# Mutations in a minibinder against the Plexin-D1 IPT/TIG domain

The target is an IPT/TIG domain of human Plexin-D1, a cell-surface semaphorin receptor. The site spans strands and loops, combining exposed backbone, nonpolar side chains and acidic groups. The binder is a helical protein of 92 residues.

Target sequence: PEIHAIEPLSGPLDGGTLLTIRGRNLGRRLSDVAHGVWIGGVACEPLPDRYTVSEEIVCVTGPAPGPLSGVVTVNASKEGKSRDRFSYV

Starting binder: GLSPRSRRYVRFIEKLLAYAAEANSETAQVLLQIIERKVRQRPGLFSPAFLRRLIRRVRRVLRGLDPRRDRAAVRAARRAIRSLRRALRRAS

Co-folded model of the target and the binder:
Amino acid sequence: PEIHAIEPLSGPLDGGTLLTIRGRNLGRRLSDVAHGVWIGGVACEPLPDRYTVSEEIVCVTGPAPGPLSGVVTVNASKEGKSRDRFSYV
Amino acid sequence: GLSPRSRRYVRFIEKLLAYAAEANSETAQVLLQIIERKVRQRPGLFSPAFLRRLIRRVRRVLRGLDPRRDRAAVRAARRAIRSLRRALRRAS
Repeated sequence: PEIHAIEPLSGPLDGGTLLTIRGRNLGRRLSDVAHGVWIGGVACEPLPDRYTVSEEIVCVTGPAPGPLSGVVTVNASKEGKSRDRFSYV
Repeated sequence: GLSPRSRRYVRFIEKLLAYAAEANSETAQVLLQIIERKVRQRPGLFSPAFLRRLIRRVRRVLRGLDPRRDRAAVRAARRAIRSLRRALRRAS
């Protein structure tokens, strides 16, 4: 996977932000990435109705234990990392 | 009173339920499974009043599903209700 952009770049500690991840090789189907999207150590759960094969994942951010700035990772068969960080604030 | 972690999880679950009420059945299934997992993993974080309200809200989502077309989402809603009831019994 290659991650080209994430938006937004921040969200509340509570989670529940719909994070858009754009790139390529982001899986051939949702099940390839269903448990493979993370912001640092916090899971971001992909939404089936917003997934675009290979190109876009929209996931819902989980609650964070405190402020953190994390690289977004997508694991399908291999790991891809974002250049930007997502900040829990 | 609720701890900061309890408040975060309460607000998170409320956001997911709001989205589940408007989502298609496949996304509603995923959101209900996340809710079920969070409650099962940390049942003591949630007050009885909150758990009773969640049960009512998940039942509302369940009533909006078609038992024949939306079988997986119906199962996810029913499993979530069972986990919420279990957590409620422990909190009571």

Binder helix 1 lies along target L13–G16, L18, V60 and G62–P65, while helix 2 and the preceding loop meet target E45 and L47–D49. Salt bridges join binder R11 to target D14 and binder R37 to target E45. All structures and outcomes come from a prediction model and its scoring, not from experiment.

## Trial 1: T27→V + R37→H

With T27→V + R37→H in helix 2, predicted affinity falls far below that of the starting design. Binder T27 hydrogen-bonds to the backbone and side chain of target D49, and valine lacks its hydroxyl. Histidine, shorter than arginine and mostly neutral, is a poor partner for target E45. Either loss could explain why the complex is no longer modelled confidently.

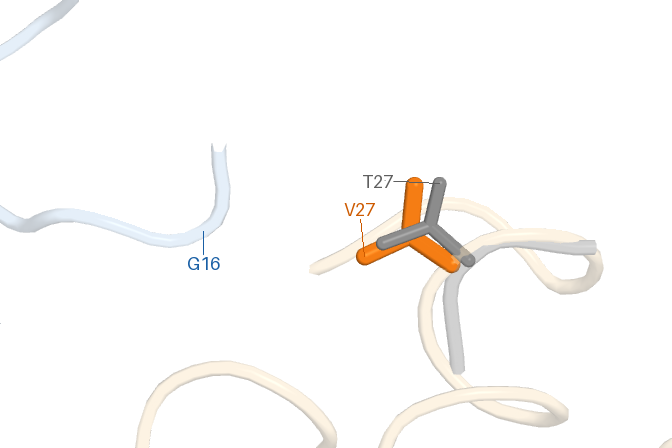
T27→V near target G16, with the old binder superposed on the new pose, the old side chain gray, the new one orange and target residues blue. Each close-up shows one of several predicted models, with close polar atoms joined by dashes; the text counts only contacts that most of the models share.

## Trial 2: I34→A

I34→A is expected to hurt greatly. The helix 2 isoleucine rests against target E45, and the alanine variant has no reliable placement. A methyl group is probably too small to fill this space.

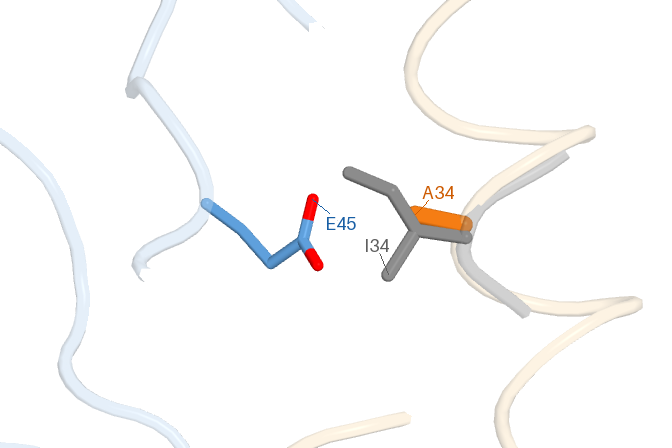
I34→A beside target E45, with the old binder superposed on the new pose.

## Trial 3: Y19→H

Y19→H in helix 1 leaves predicted binding about unchanged. Histidine keeps the contact with target L18 and adds a hydrogen bond to the backbone of target G16, perhaps offsetting its smaller ring. The starting design remains the running best.

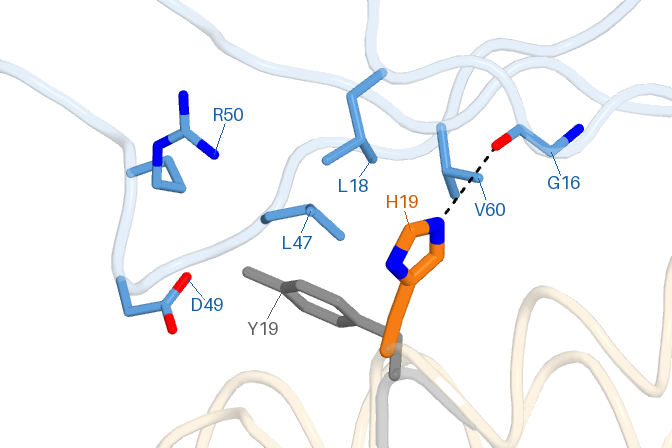
Y19→H with target residues including G16, L18 and V60.

## Trial 4: N24→R + V30→M

Predicted binding is much weaker with N24→R + V30→M. Binder N24, in the loop, lies against target D49, and V30 in helix 2 touches target P48. The mutant's position is uncertain. Although arginine could complement an aspartate, either longer side chain may crowd this region.

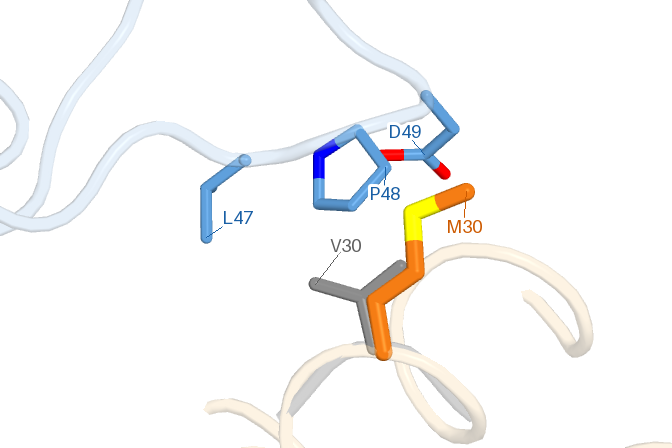
V30→M near target L47, P48 and D49, with the old binder superposed on the new pose.

## Trial 5: I34→H

I34→H is far inferior by the score. A polar ring replaces the aliphatic group beside target E45, and no dependable complex emerges. Together with the alanine result, this suggests a space with narrow limits on size and shape.

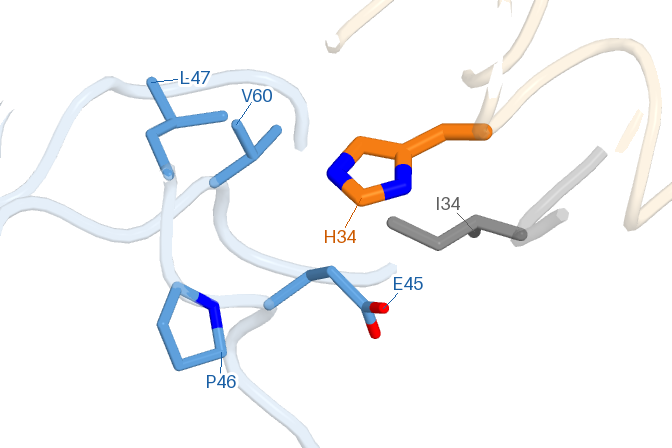
I34→H with target E45, P46, L47 and V60.

## Trial 6: T27→S

Predicted affinity rises with T27→S, which gives a new running best. Serine preserves hydrogen bonding to the backbone and side chain of target D49, while binder L31 now reaches target L47 and binder Y19 meets target G16. Removing threonine's methyl may let the helices settle closer without sacrificing the hydroxyl.

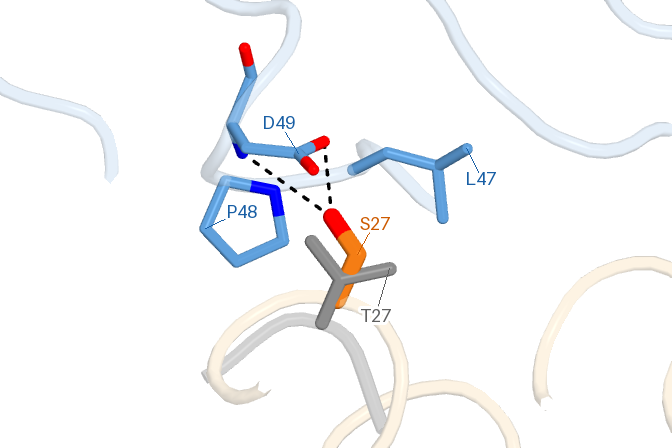
T27→S with target L47, P48 and D49.

## Trial 7: S27→Y

S27→Y sharply reduces predicted binding. The serine's hydrogen bonds to target D49 give way to an arrangement too uncertain to interpret. Tyrosine also has a hydroxyl, but its ring probably holds that group too far out and obstructs the approach.

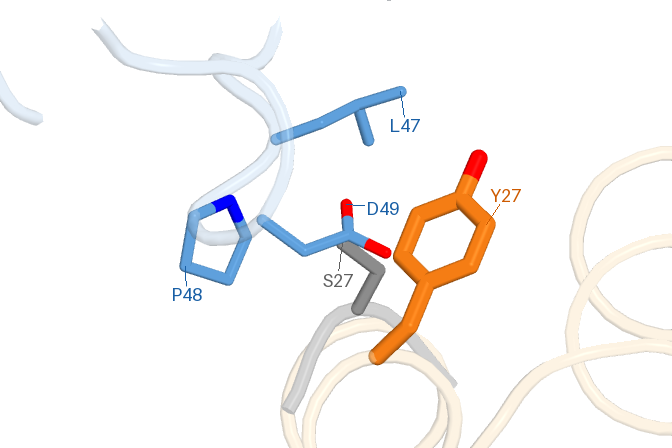
S27→Y with target L47, P48 and D49.

## Trial 8: F12→Y + S83→A

F12→Y + S83→A improves predicted binding, and both mutations are carried forward. In helix 1, tyrosine covers target G15, G16, G62 and P63 as phenylalanine does, and also touches target D14, although binder N24 loses a hydrogen bond to target D49. Glycines leave backbone exposed, which suits a flat ring. Position 83 in helix 4 makes no lasting target contact, so Y12 is the likelier contributor, but neither mutation is tested alone.

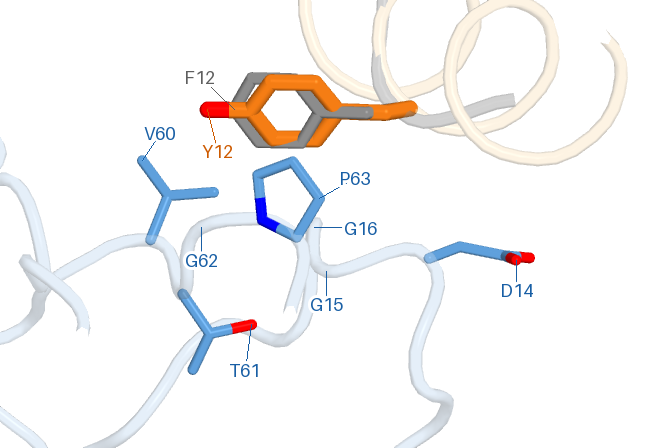
F12→Y with target D14–G16 and V60–P63.

## Trial 9: E26→F

With E26→F, predicted affinity falls. Both side chains touch target P48 from early in helix 2, and binder R8 gains contact with target P63. These contacts do not explain the decline, though a bulky ring may fit poorly here.

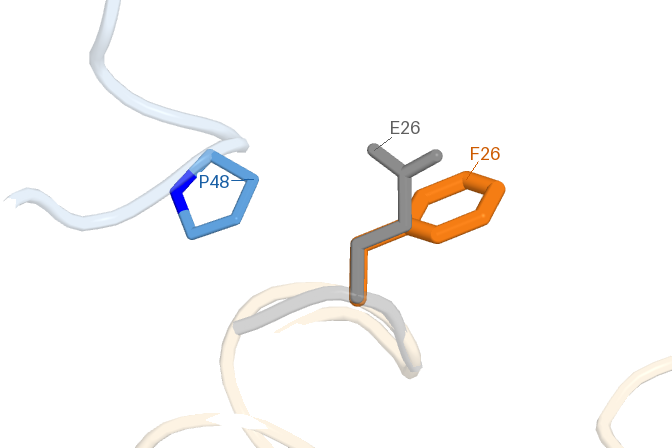
E26→F beside target P48.

## Trial 10: L17→I + R71→A

L17→I + R71→A is expected to hurt slightly. Neither position, in helices 1 and 4 respectively, steadily touches the target before or after. Binder L16 loses contact with target V60, and binder S27 shifts its packing from target L47 to D49, suggesting an indirect effect on how the helices sit.

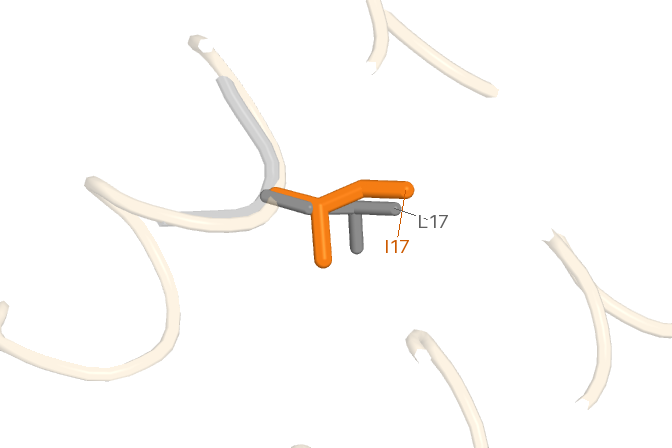
L17→I, with no target residue near enough to draw.

## Trial 11: I34→V + R42→H

I34→V + R42→H is superior by the score and becomes the running best. Valine retains the contact with target E45 using a smaller branched side chain, while binder loop position 42 has no stable target contact in either form. Valine may fit more comfortably, but the contacts do not reveal which mutation matters.

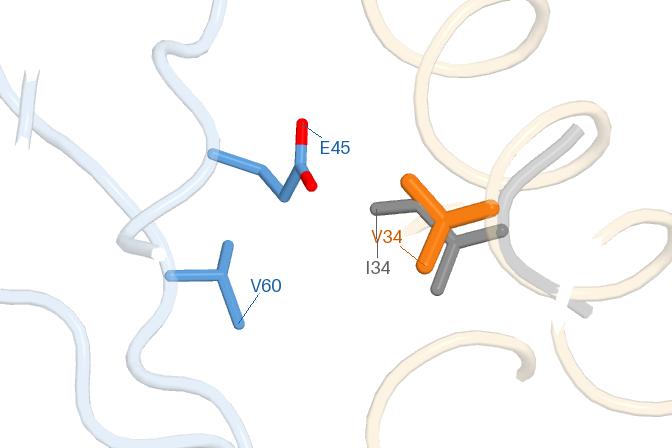
I34→V with target E45 and V60.

## Trial 12: K15→R

Predicted binding is essentially unchanged by K15→R, so lysine stays. In helix 1, lysine hydrogen-bonds to the backbone of target G15 and lies against G16. Arginine only grazes target G16, and binder Y12 loses contact with that glycine too. These particular interactions therefore appear dispensable, at least when the positive charge remains.

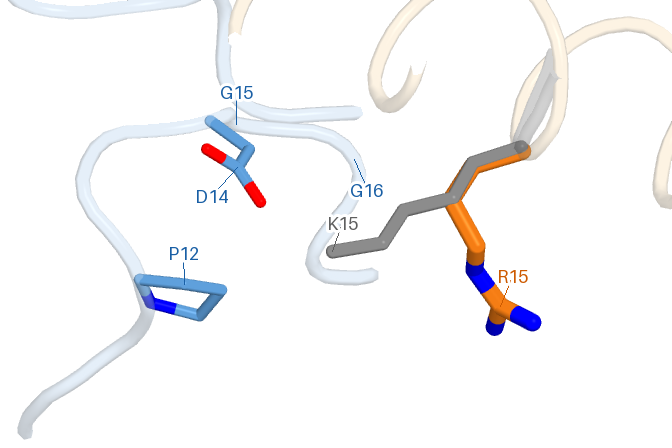
K15→R with target P12, D14, G15 and G16.

## Trial 13: V34→N

V34→N makes little difference to predicted affinity and is not kept. Asparagine replaces packing against target E45 with a hydrogen bond, and binder V30 also reaches E45. Meanwhile, binder Y19, N24 and S27 lose interactions with target G16, D49 and L47, respectively. The gains and losses may cancel, and the tolerance of asparagine suggests that size matters more than polarity here.

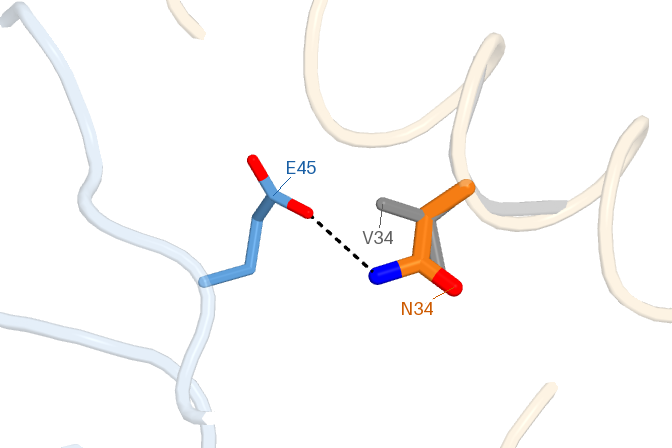
V34→N beside target E45.

## Trial 14: E26→S

Predicted binding is slightly stronger with E26→S, which joins the running best. Contact with target P48 persists, so the cause is not evident from contacts alone. Removing a negative charge near target D49 may help, but phenylalanine also removes it and fares worse, pointing to a preference for a small or polar replacement.

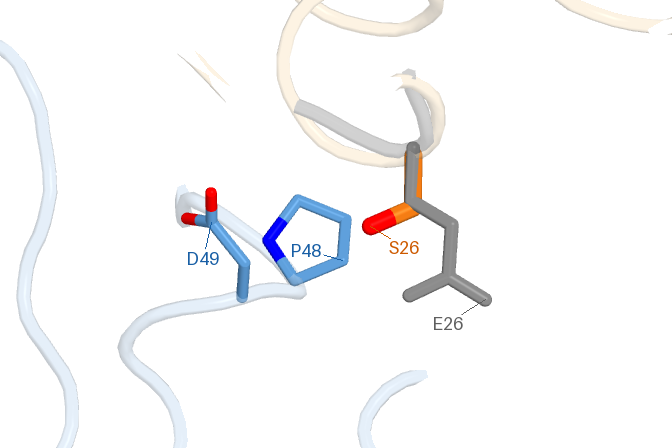
E26→S with target P48 and D49.

## Trial 15: Y12→S + L31→F

After Y12→S + L31→F, predicted affinity falls steeply. Serine removes the ring covering target G15, G16, G62 and P63, while phenylalanine enlarges the helix 2 side chain that meets target L47. The binder cannot be placed reliably, which could reflect lost coverage, crowding or both.

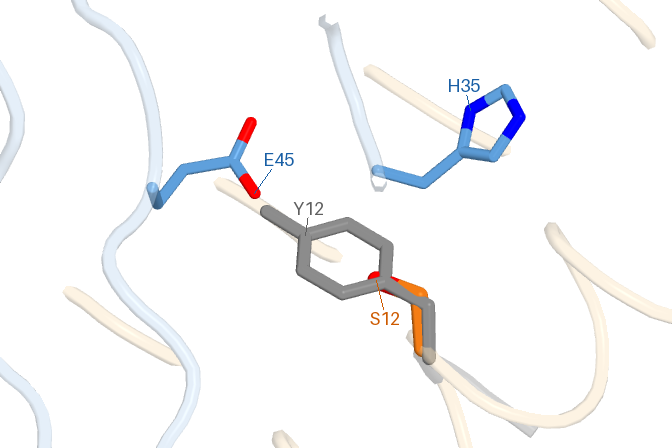
Y12→S near target H35 and E45, with the old binder superposed on the new pose.

## Trial 16: Y12→R + S26→W

Y12→R + S26→W greatly weakens predicted binding. A flexible, charged chain replaces the ring over the target's glycines, tryptophan replaces serine beside target P48, and the docking becomes uncertain. The result agrees with earlier trials at both positions but cannot be assigned to either.

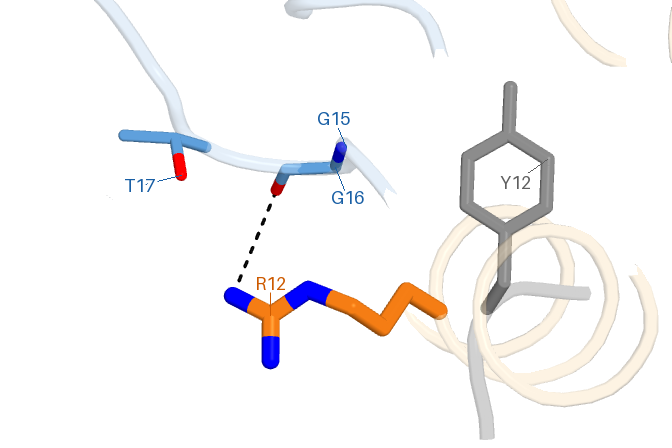
Y12→R near target G15, G16 and T17, with the old binder superposed on the new pose.

## The design with F12→Y + E26→S + T27→S + I34→V + R42→H + S83→A

The overall best is the design from trial 14. Its interface is modelled confidently, and its predicted binding is much stronger than that of the starting design.

Final binder: GLSPRSRRYVRYIEKLLAYAAEANSSSAQVLLQVIERKVRQHPGLFSPAFLRRLIRRVRRVLRGLDPRRDRAAVRAARRAIRALRRALRRAS

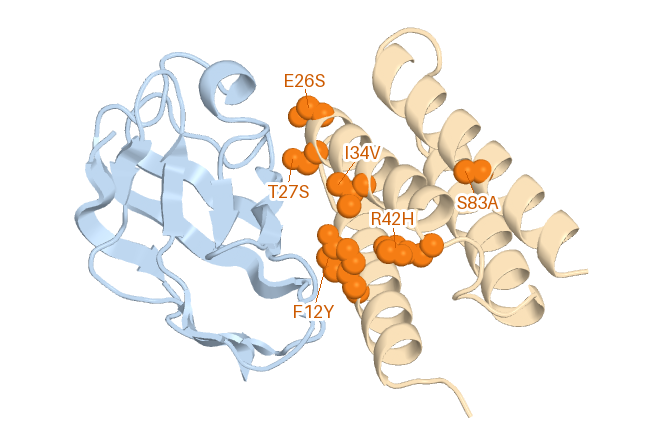
The final complex, with the target pale blue, the binder pale orange and side chains that differ from the start as orange spheres.

On binder helix 1, the predictions favor an aromatic ring at position 12 over target G15, G16, G62 and P63. Position 19 accepts tyrosine or histidine against target L18, and position 15 accepts lysine or arginine. Binder R8, Y9 and L16 contact the target, and R11 pairs with target D14, but alternatives there are untested.

On helix 2, the predictions favor serine at 27 for hydrogen bonding to target D49, a small polar residue at 26 beside target P48, and a medium-sized residue such as valine at 34 against target E45. Binder V30 and L31 supply aliphatic packing, R37 pairs with target E45, and loop residue N24 meets target D49.

The predictions argue against aromatic bulk at binder positions 26 and 27, and against alanine or histidine at 34. Removing the ring at 12, replacing R37, or enlarging 24, 30 or 31 also looks risky, although that evidence comes only from paired mutations.